The chemical problem at this site on a Planctomycetia acylphosphatase is its mixed surface. An acidic helix lies beside strands bearing arginines, with small hydrophobic patches in between, so an antibody Fv has to accommodate both charges while finding something to pack against. All structures and binding effects here come from modelling, and none is an experimental measurement.

Target: MNMSEKIRVKAIYNGTVQGVGFRATTAMLAENAGVTGTVRNLPDGSVELVAEGWPGDVDAYLDRIAEQLRHRIDTVDLRRGPATDEFDRFRIAY

Starting Fv: VH: EVQLVESGGGLVQPGGSLRLSCAASGFISRHFELHWVRQAPGKGLEWVAYIDSLIGKTDYADSVKGRFTISADTSKNTAYLQMNSLRAEDTAVYYCSRWEKSFDPPTIDIYWGQGTLVTVSS VL: DIQMTQSPSSLSASVGDRVTITCRASQAIGNDLAWYQQKPGKAPKLLIYAASSLQSGVPSRFSGSGSGTDFTLTISSLQPEDFATYYCQSMGNKYTFGQGTKVEIK

Structure prediction before any mutation:
Amino acid sequence: MNMSEKIRVKAIYNGTVQGVGFRATTAMLAENAGVTGTVRNLPDGSVELVAEGWPGDVDAYLDRIAEQLRHRIDTVDLRRGPATDEFDRFRIAY
Amino acid sequence: EVQLVESGGGLVQPGGSLRLSCAASGFISRHFELHWVRQAPGKGLEWVAYIDSLIGKTDYADSVKGRFTISADTSKNTAYLQMNSLRAEDTAVYYCSRWEKSFDPPTIDIYWGQGTLVTVSS
Amino acid sequence: DIQMTQSPSSLSASVGDRVTITCRASQAIGNDLAWYQQKPGKAPKLLIYAASSLQSGVPSRFSGSGSGTDFTLTISSLQPEDFATYYCQSMGNKYTFGQGTKVEIK
């Protein structure tokens, strides 16, 4: 992956993550974070985050999520790849 | 272009301590999943410890729990293994192994260092 | 801890042979199982992840199967460069390795 290119991350958070303001917090932290993407609840009780942006911005965003929410997170499956530029903003998805 | 370099191995007496380092370069992300894996001379692979540097989750093999501590400094792209109360059976080459996961399809790339030798002997 | 038991501990085979190595987990691990190849003096190399998914760059003669507690690595036609020790590893609760299987070329 080229360091001068935007990246996409997909994070699956497991734990006490639904019904606790997790999605709202991640969407609020995305404001002014330089990221686009979505956050949604999955049927198995986990939360899926998709975020795109410059590598430094995405990494900082993920750090802020961990800082505020790690007490709710048991595990995270974090995967990376090239950005698709499919998002124009960050949204909560259903 | 990515590289992992272990350091800190050496000869130590039983009951002693060593700190191993695993320095990474060439990786784009500063968040990583890092494992220590050891191999005693002429023996098989033994998983030792793991850290997820994003959420700080750690886990250890029963054989080292309470004696070894894994940690990470993401600002230096470095992970550490603090080894205390060393025993002869801890003698091994210690590898660090960094896991990079991707999507579509979900795959995993596992990078290894060349290992650092720890010898525990009187 | 999860125990991972490989069978056999060693085997000898000729170039072209079909080789099968098994791995049994002491408790169900779904498909959270990896296979590695290790040659003397080298770090291990990942062959198979998620029990059956072939790692990029690994020859198609390698394949993995199984789920739950019983897993198999198959080399469909053994090549001279396949002389090595093979390990399974749980990728789930603990990251325990099997004890290894040494494959020697006759």

Numbering is sequential along each chain. Each mutant is built from, and compared with, the incumbent, the best design up to that point.

## Heavy-chain S102R

With S102R, in CDR-H3, predicted binding is much weaker. The serine has a backbone hydrogen bond with target R79, whereas the mutant cannot be placed reliably. Repulsion from nearby target arginines is one possible cause.

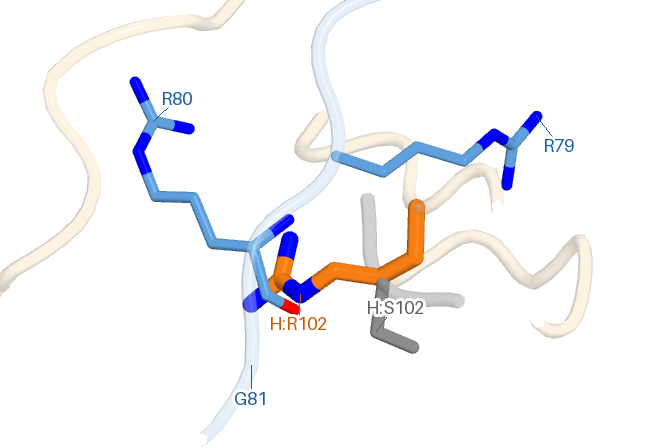
Heavy-chain S102R overlaid on the earlier pose, with the old side chain gray, the new one orange, and target R79, R80 and G81 blue. Dashes in these pictures mark polar contacts in a single prediction; the discussion ignores those that don't recur across predictions.

## Heavy-chain S102D

S102D sharply lowers predicted affinity. No trustworthy pose emerges, so the fate of the bond with target R79 is unknown. Since both charges fare badly, simple repulsion is an incomplete explanation; this position may prefer a neutral residue.

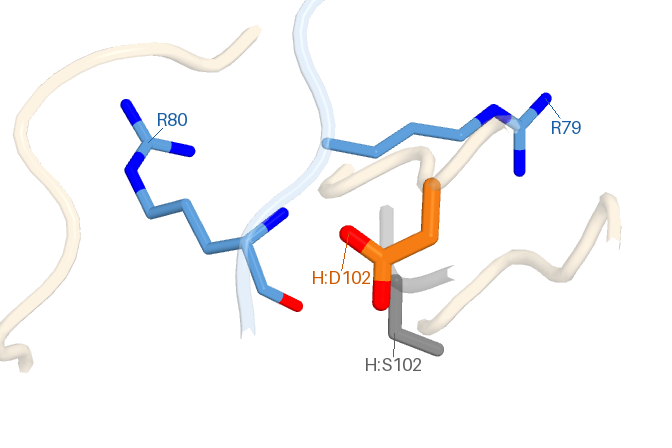
Heavy-chain S102D overlaid on the earlier pose, near target R79 and R80.

## Heavy-chain I28L/H31R/K57P/F103Y

For I28L/H31R/K57P/F103Y, predicted affinity is far lower. The original residues span the site: I28 touches target M1, H31 hydrogen-bonds to target D59 and D63, K57 rests on target T75, and F103 lies against target R8 and R79 through G81. The mutant's placement is uncertain, and no single change can be blamed.

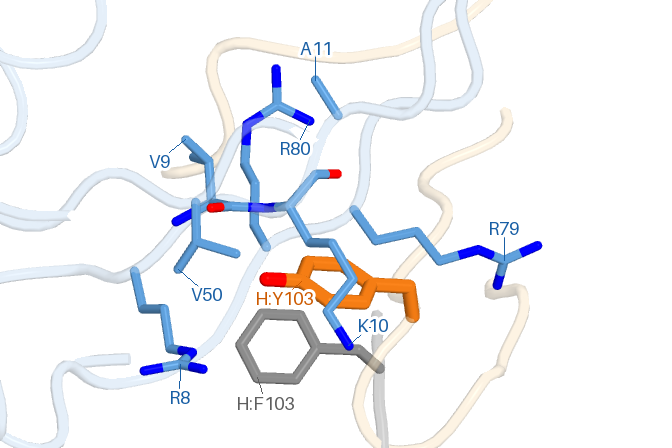
Heavy-chain F103Y overlaid on the earlier pose, near target R8, K10, R79 and R80.

## Heavy-chain S102Y

S102Y increases predicted affinity and becomes the incumbent. Tyrosine keeps the backbone hydrogen bond with target R79, while neighbouring heavy-chain F103 gains packing on target V9 and a backbone-to-backbone bond with target R80. The uncharged ring may help seat the loop along the strand.

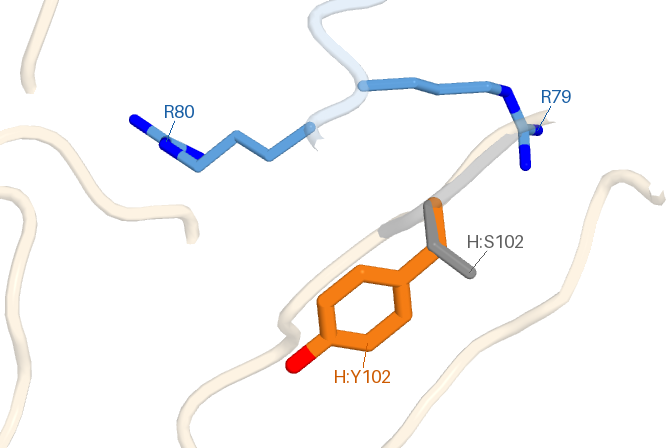
Heavy-chain S102Y beside target R79 and R80.

## Heavy-chain K101G

Predicted binding is much weaker with K101G. The lysine forms a salt bridge with target D77, lies along target R79 despite their like charges, and pairs its backbone with target R80. The glycine mutant has no dependable pose, plausibly because it loses that side chain and loosens the loop.

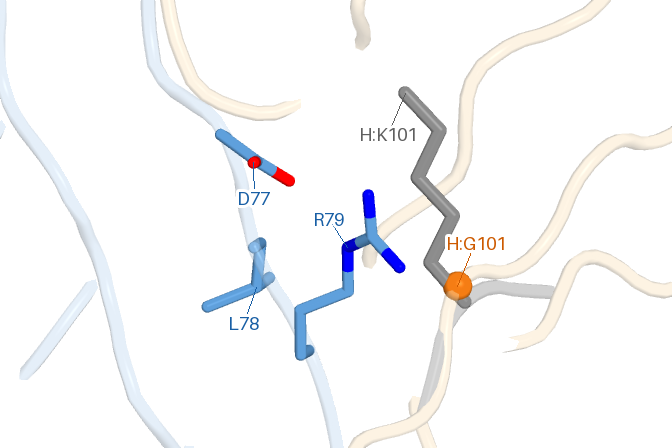
Heavy-chain K101G near target D77, L78 and R79.

## Heavy-chain E100Y

With E100Y, predicted affinity decreases. Glutamate only grazes target R80, and tyrosine makes no consistent target contact. Heavy-chain H31 gains packing on target L78, but heavy-chain I28 leaves target M1 and heavy-chain T107 loses its backbone hydrogen bond with target R79. The glutamate may matter more than its light contact suggests.

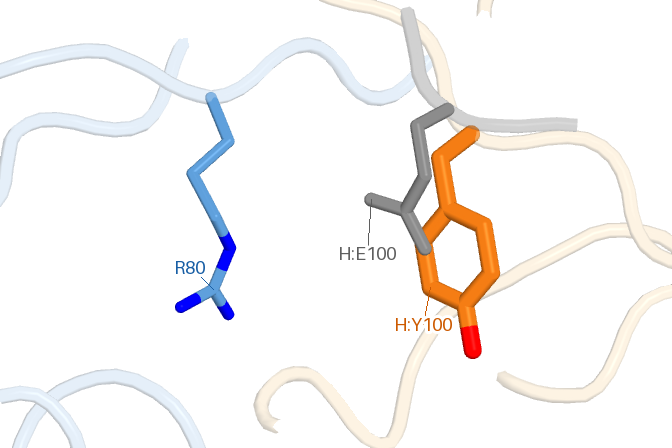
Heavy-chain E100Y near target R80.

## Heavy-chain L54R/E100P/Y102P/T107I

L54R/E100P/Y102P/T107I makes predicted binding far weaker, and the complex is not modelled convincingly. It replaces the leucine touching target L62 with a charge, and alters both Y102 and T107, which bond with target R79. The new prolines could also distort CDR-H3, but these effects cannot be separated.

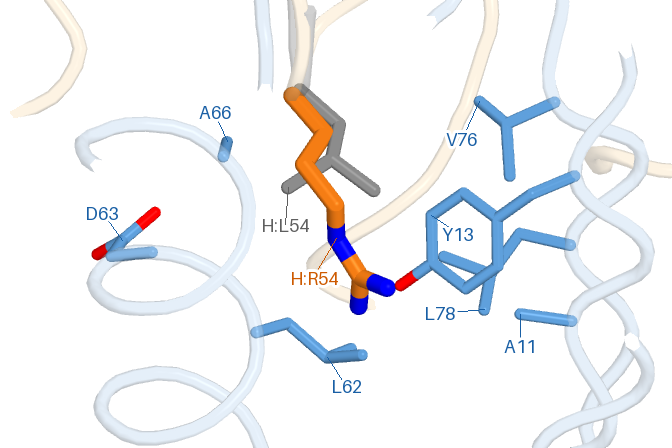
Heavy-chain L54R overlaid on the earlier pose, near target L62, A66, V76 and L78.

## Heavy-chain E100D

Predicted affinity is lower for E100D. Aspartate still just brushes target R80, and the bond between heavy-chain T107 and target R79 disappears again. Charge alone seems insufficient, so glutamate's reach may also count.

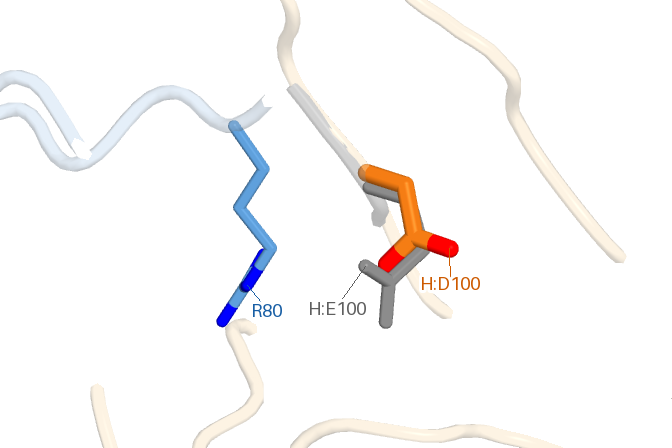
Heavy-chain E100D near target R80.

## Heavy-chain F103E

F103E gives weaker predicted binding. Glutamate makes a salt bridge with target K10 and keeps contact with target R79 and the backbone of R80, but gives up the ring's packing on target R8, V9, R80 and G81. An ion pair apparently cannot replace that broad surface.

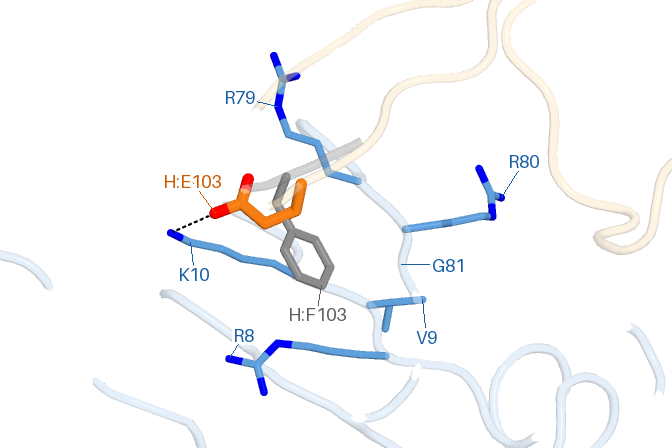
Heavy-chain F103E among target R8, V9, K10 and R79 through G81.

## Heavy-chain S29Q

With S29Q, in CDR-H1, predicted affinity decreases steeply. Serine hydrogen-bonds to target D59 and R80; glutamine only leans on R80. Although heavy-chain H31 picks up target L78, the longer side chain probably cannot fit the geometry those bonds need.

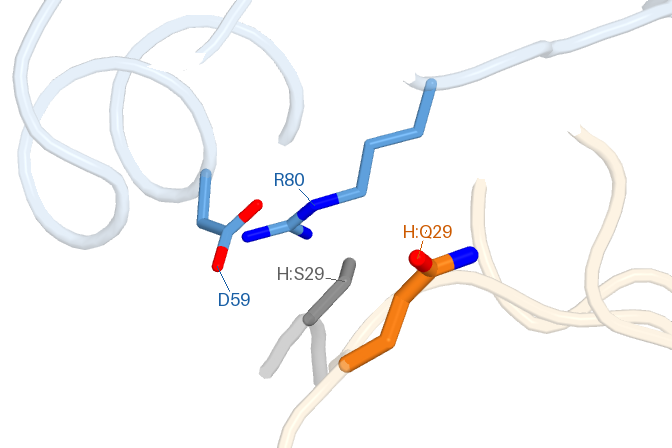
Heavy-chain S29Q near target D59 and R80.

## Heavy-chain R30V/D52K/Y102F/F103M

Predicted binding is far weaker for R30V/D52K/Y102F/F103M. The changes remove R30's salt bridge with target D63, reverse a charge near target V76, and strip Y102 of its hydroxyl and F103 of its ring. Without a credible pose, the loss cannot be apportioned.

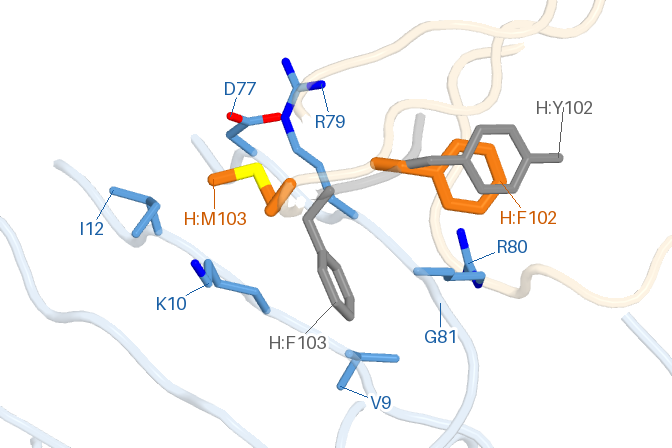
Heavy-chain Y102F and F103M overlaid on the earlier pose, near target V9, K10, R79 and R80.

## Heavy-chain S29T/I55V/K101P/Y102F

S29T/I55V/K101P/Y102F leaves predicted affinity much lower and the binding mode unresolved. I55, which covers target I73, T75 and V76, gets shorter, while K101 and the hydrogen-bonding S29 are replaced. Losing the lysine is a reasonable suspect given K101G, though nothing isolates it here.

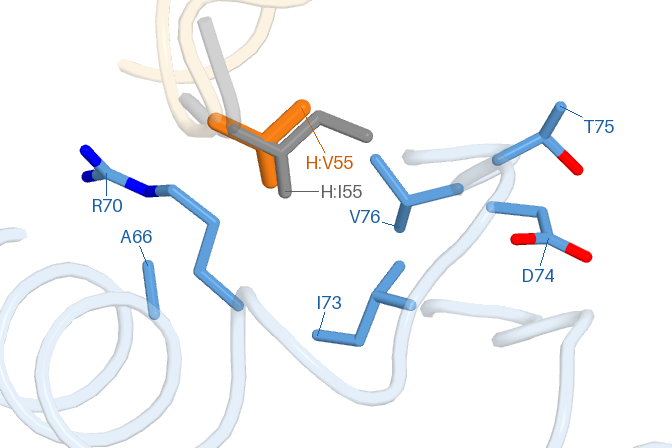
Heavy-chain I55V overlaid on the earlier pose, near target R70, I73, T75 and V76.

## Heavy-chain D52Q

Predicted binding is stronger with D52Q, in CDR-H2, making this the incumbent. Aspartate hardly reaches target V76, whereas glutamine packs against it; a longer, neutral side chain probably suits that hydrophobic neighbour. The bond between heavy-chain T107 and target R79 goes here too, so its loss alone is unlikely to explain the E100 mutants.

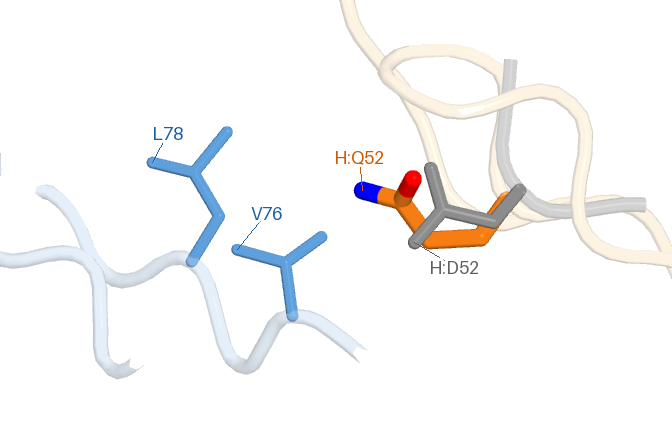
Heavy-chain D52Q beside target V76 and L78.

## Heavy-chain K101G with Q52 present

In this background, K101G makes predicted affinity far lower. Glycine keeps the backbone pairing with target R80 but loses the packing on target R79, and a new contact between heavy-chain L54 and target L78 does not compensate. This incumbent lacks the salt bridge to target D77, suggesting that lysine's value extends to packing or loop shape.

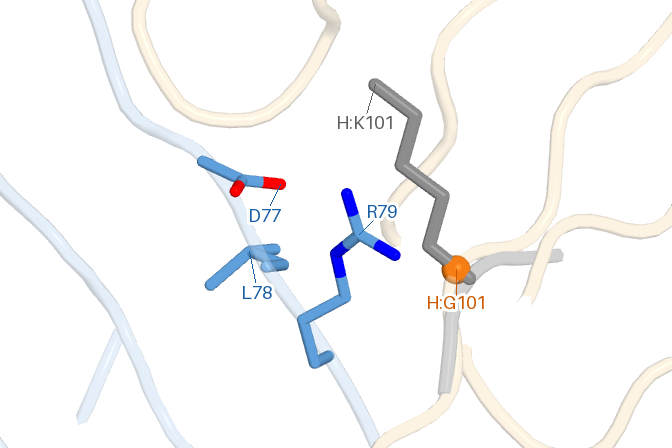
Heavy-chain K101G near target D77, L78 and R79.

## Heavy-chain F103W

F103W leaves predicted affinity about the same, so the incumbent stays. Tryptophan retains target R8, K10, R79 and R80 but not V9 or G81, and heavy-chain I28 slips off target M3. The larger ring seems tolerated without adding anything.

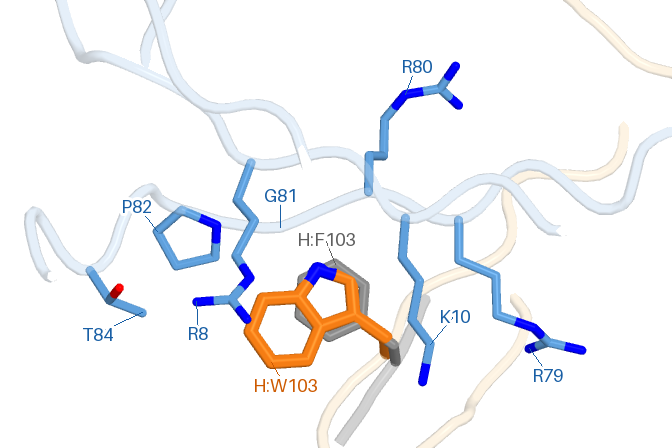
Heavy-chain F103W among target R8, K10, R79, R80 and G81.

## Heavy-chain F103Y

Predicted binding is essentially unchanged by F103Y, which is not kept. Tyrosine gives up target V9 and K10 but gains backbone pairing with target R80. Heavy-chain I28 loses target M1 and M3, and heavy-chain I55 its backbone bond with target R70. These shifts apparently balance or matter little.

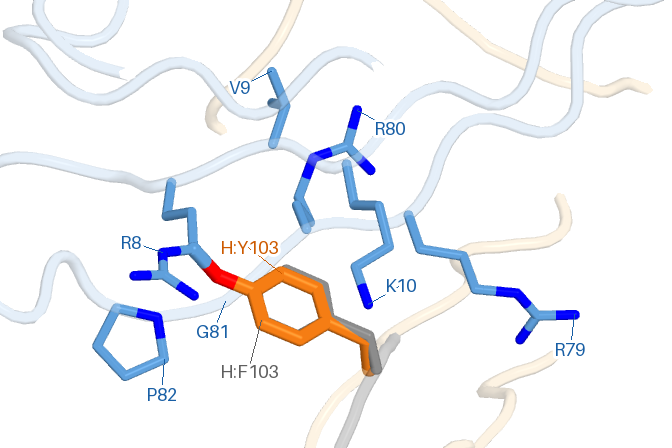
Heavy-chain F103Y among target R8, V9, K10, R79 and R80.

## Heavy-chain E33N/F103W/P106N/T107S

With E33N/F103W/P106N/T107S, predicted affinity is higher, and all the changes carry forward. W103 reaches target V50 while keeping R8, K10 and R79, though it lets go of V9, R80 and G81. N106 packs on target R79, which proline only skimmed. Position 33 still makes no stable contact, and position 107 remains marginal. Elsewhere, heavy-chain Q52 gains a hydrogen bond to the backbone of target V76, and heavy-chain D104 a salt bridge with target R8. F103W alone is neutral, so the gain presumably needs at least one of the other changes.

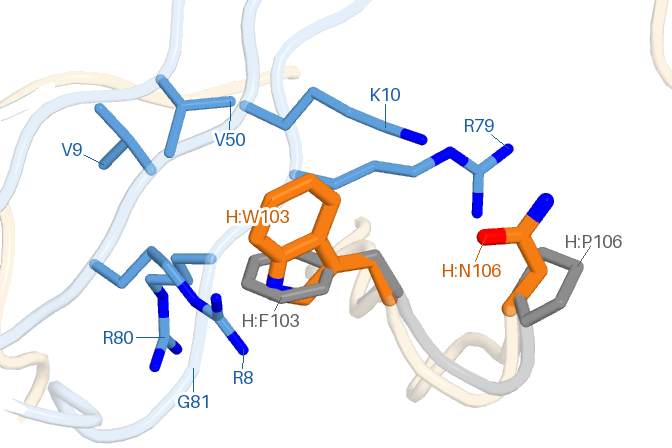
Heavy-chain F103W and P106N near target R8, K10, V50 and R79.

## What this target wants

The best design overall carries heavy-chain E33N/D52Q/S102Y/F103W/P106N/T107S, with the light-chain sequence untouched. Its interface is confidently modelled, and its predicted binding is much stronger than that of the starting Fv.

Final Fv: VH: EVQLVESGGGLVQPGGSLRLSCAASGFISRHFNLHWVRQAPGKGLEWVAYIQSLIGKTDYADSVKGRFTISADTSKNTAYLQMNSLRAEDTAVYYCSRWEKYWDPNSIDIYWGQGTLVTVSS VL: DIQMTQSPSSLSASVGDRVTITCRASQAIGNDLAWYQQKPGKAPKLLIYAASSLQSGVPSRFSGSGSGTDFTLTISSLQPEDFATYYCQSMGNKYTFGQGTKVEIK

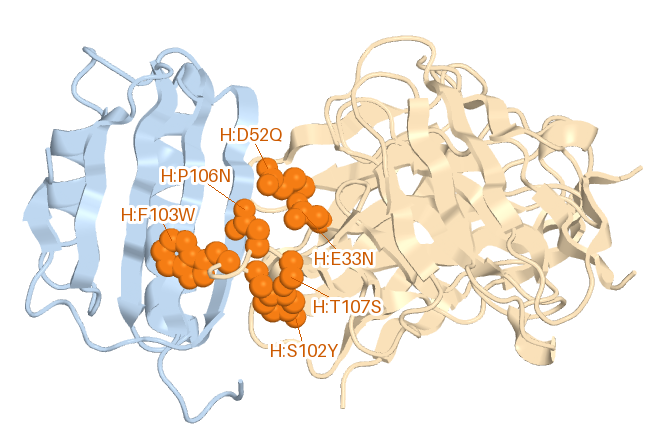
The final complex, with the target pale blue, the binder pale orange, and side chains that differ from the start as orange spheres.

The predictions favor an interface carried by the heavy-chain loops. In CDR-H1, they favor a small hydrogen-bonding serine at 29, with R30 and H31 retained against the acidic target D59 and D63. In CDR-H2, they favor neutral glutamine at 52 beside target V76, with hydrophobic L54 and I55 covering target L62, I73 and V76. Heavy-chain R30, H31, L54 and I55 are never changed alone, so their support comes mainly from contacts.

In CDR-H3, the preferred arrangement is glutamate at 100, which ends up salt-bridged to target R80, lysine at 101 along target D77 and R79, tyrosine at 102, and an aromatic ring at 103 against target R8, K10 and R79. Heavy-chain D104 and N106 add contacts to those arginines.

The predictions argue against glutamine at heavy-chain 29, aspartate or tyrosine at 100, glycine at 101, either charge at 102, and glutamate at 103. On this basic stretch of the target, they favor preserving packing and side-chain reach over simply adding opposite charge.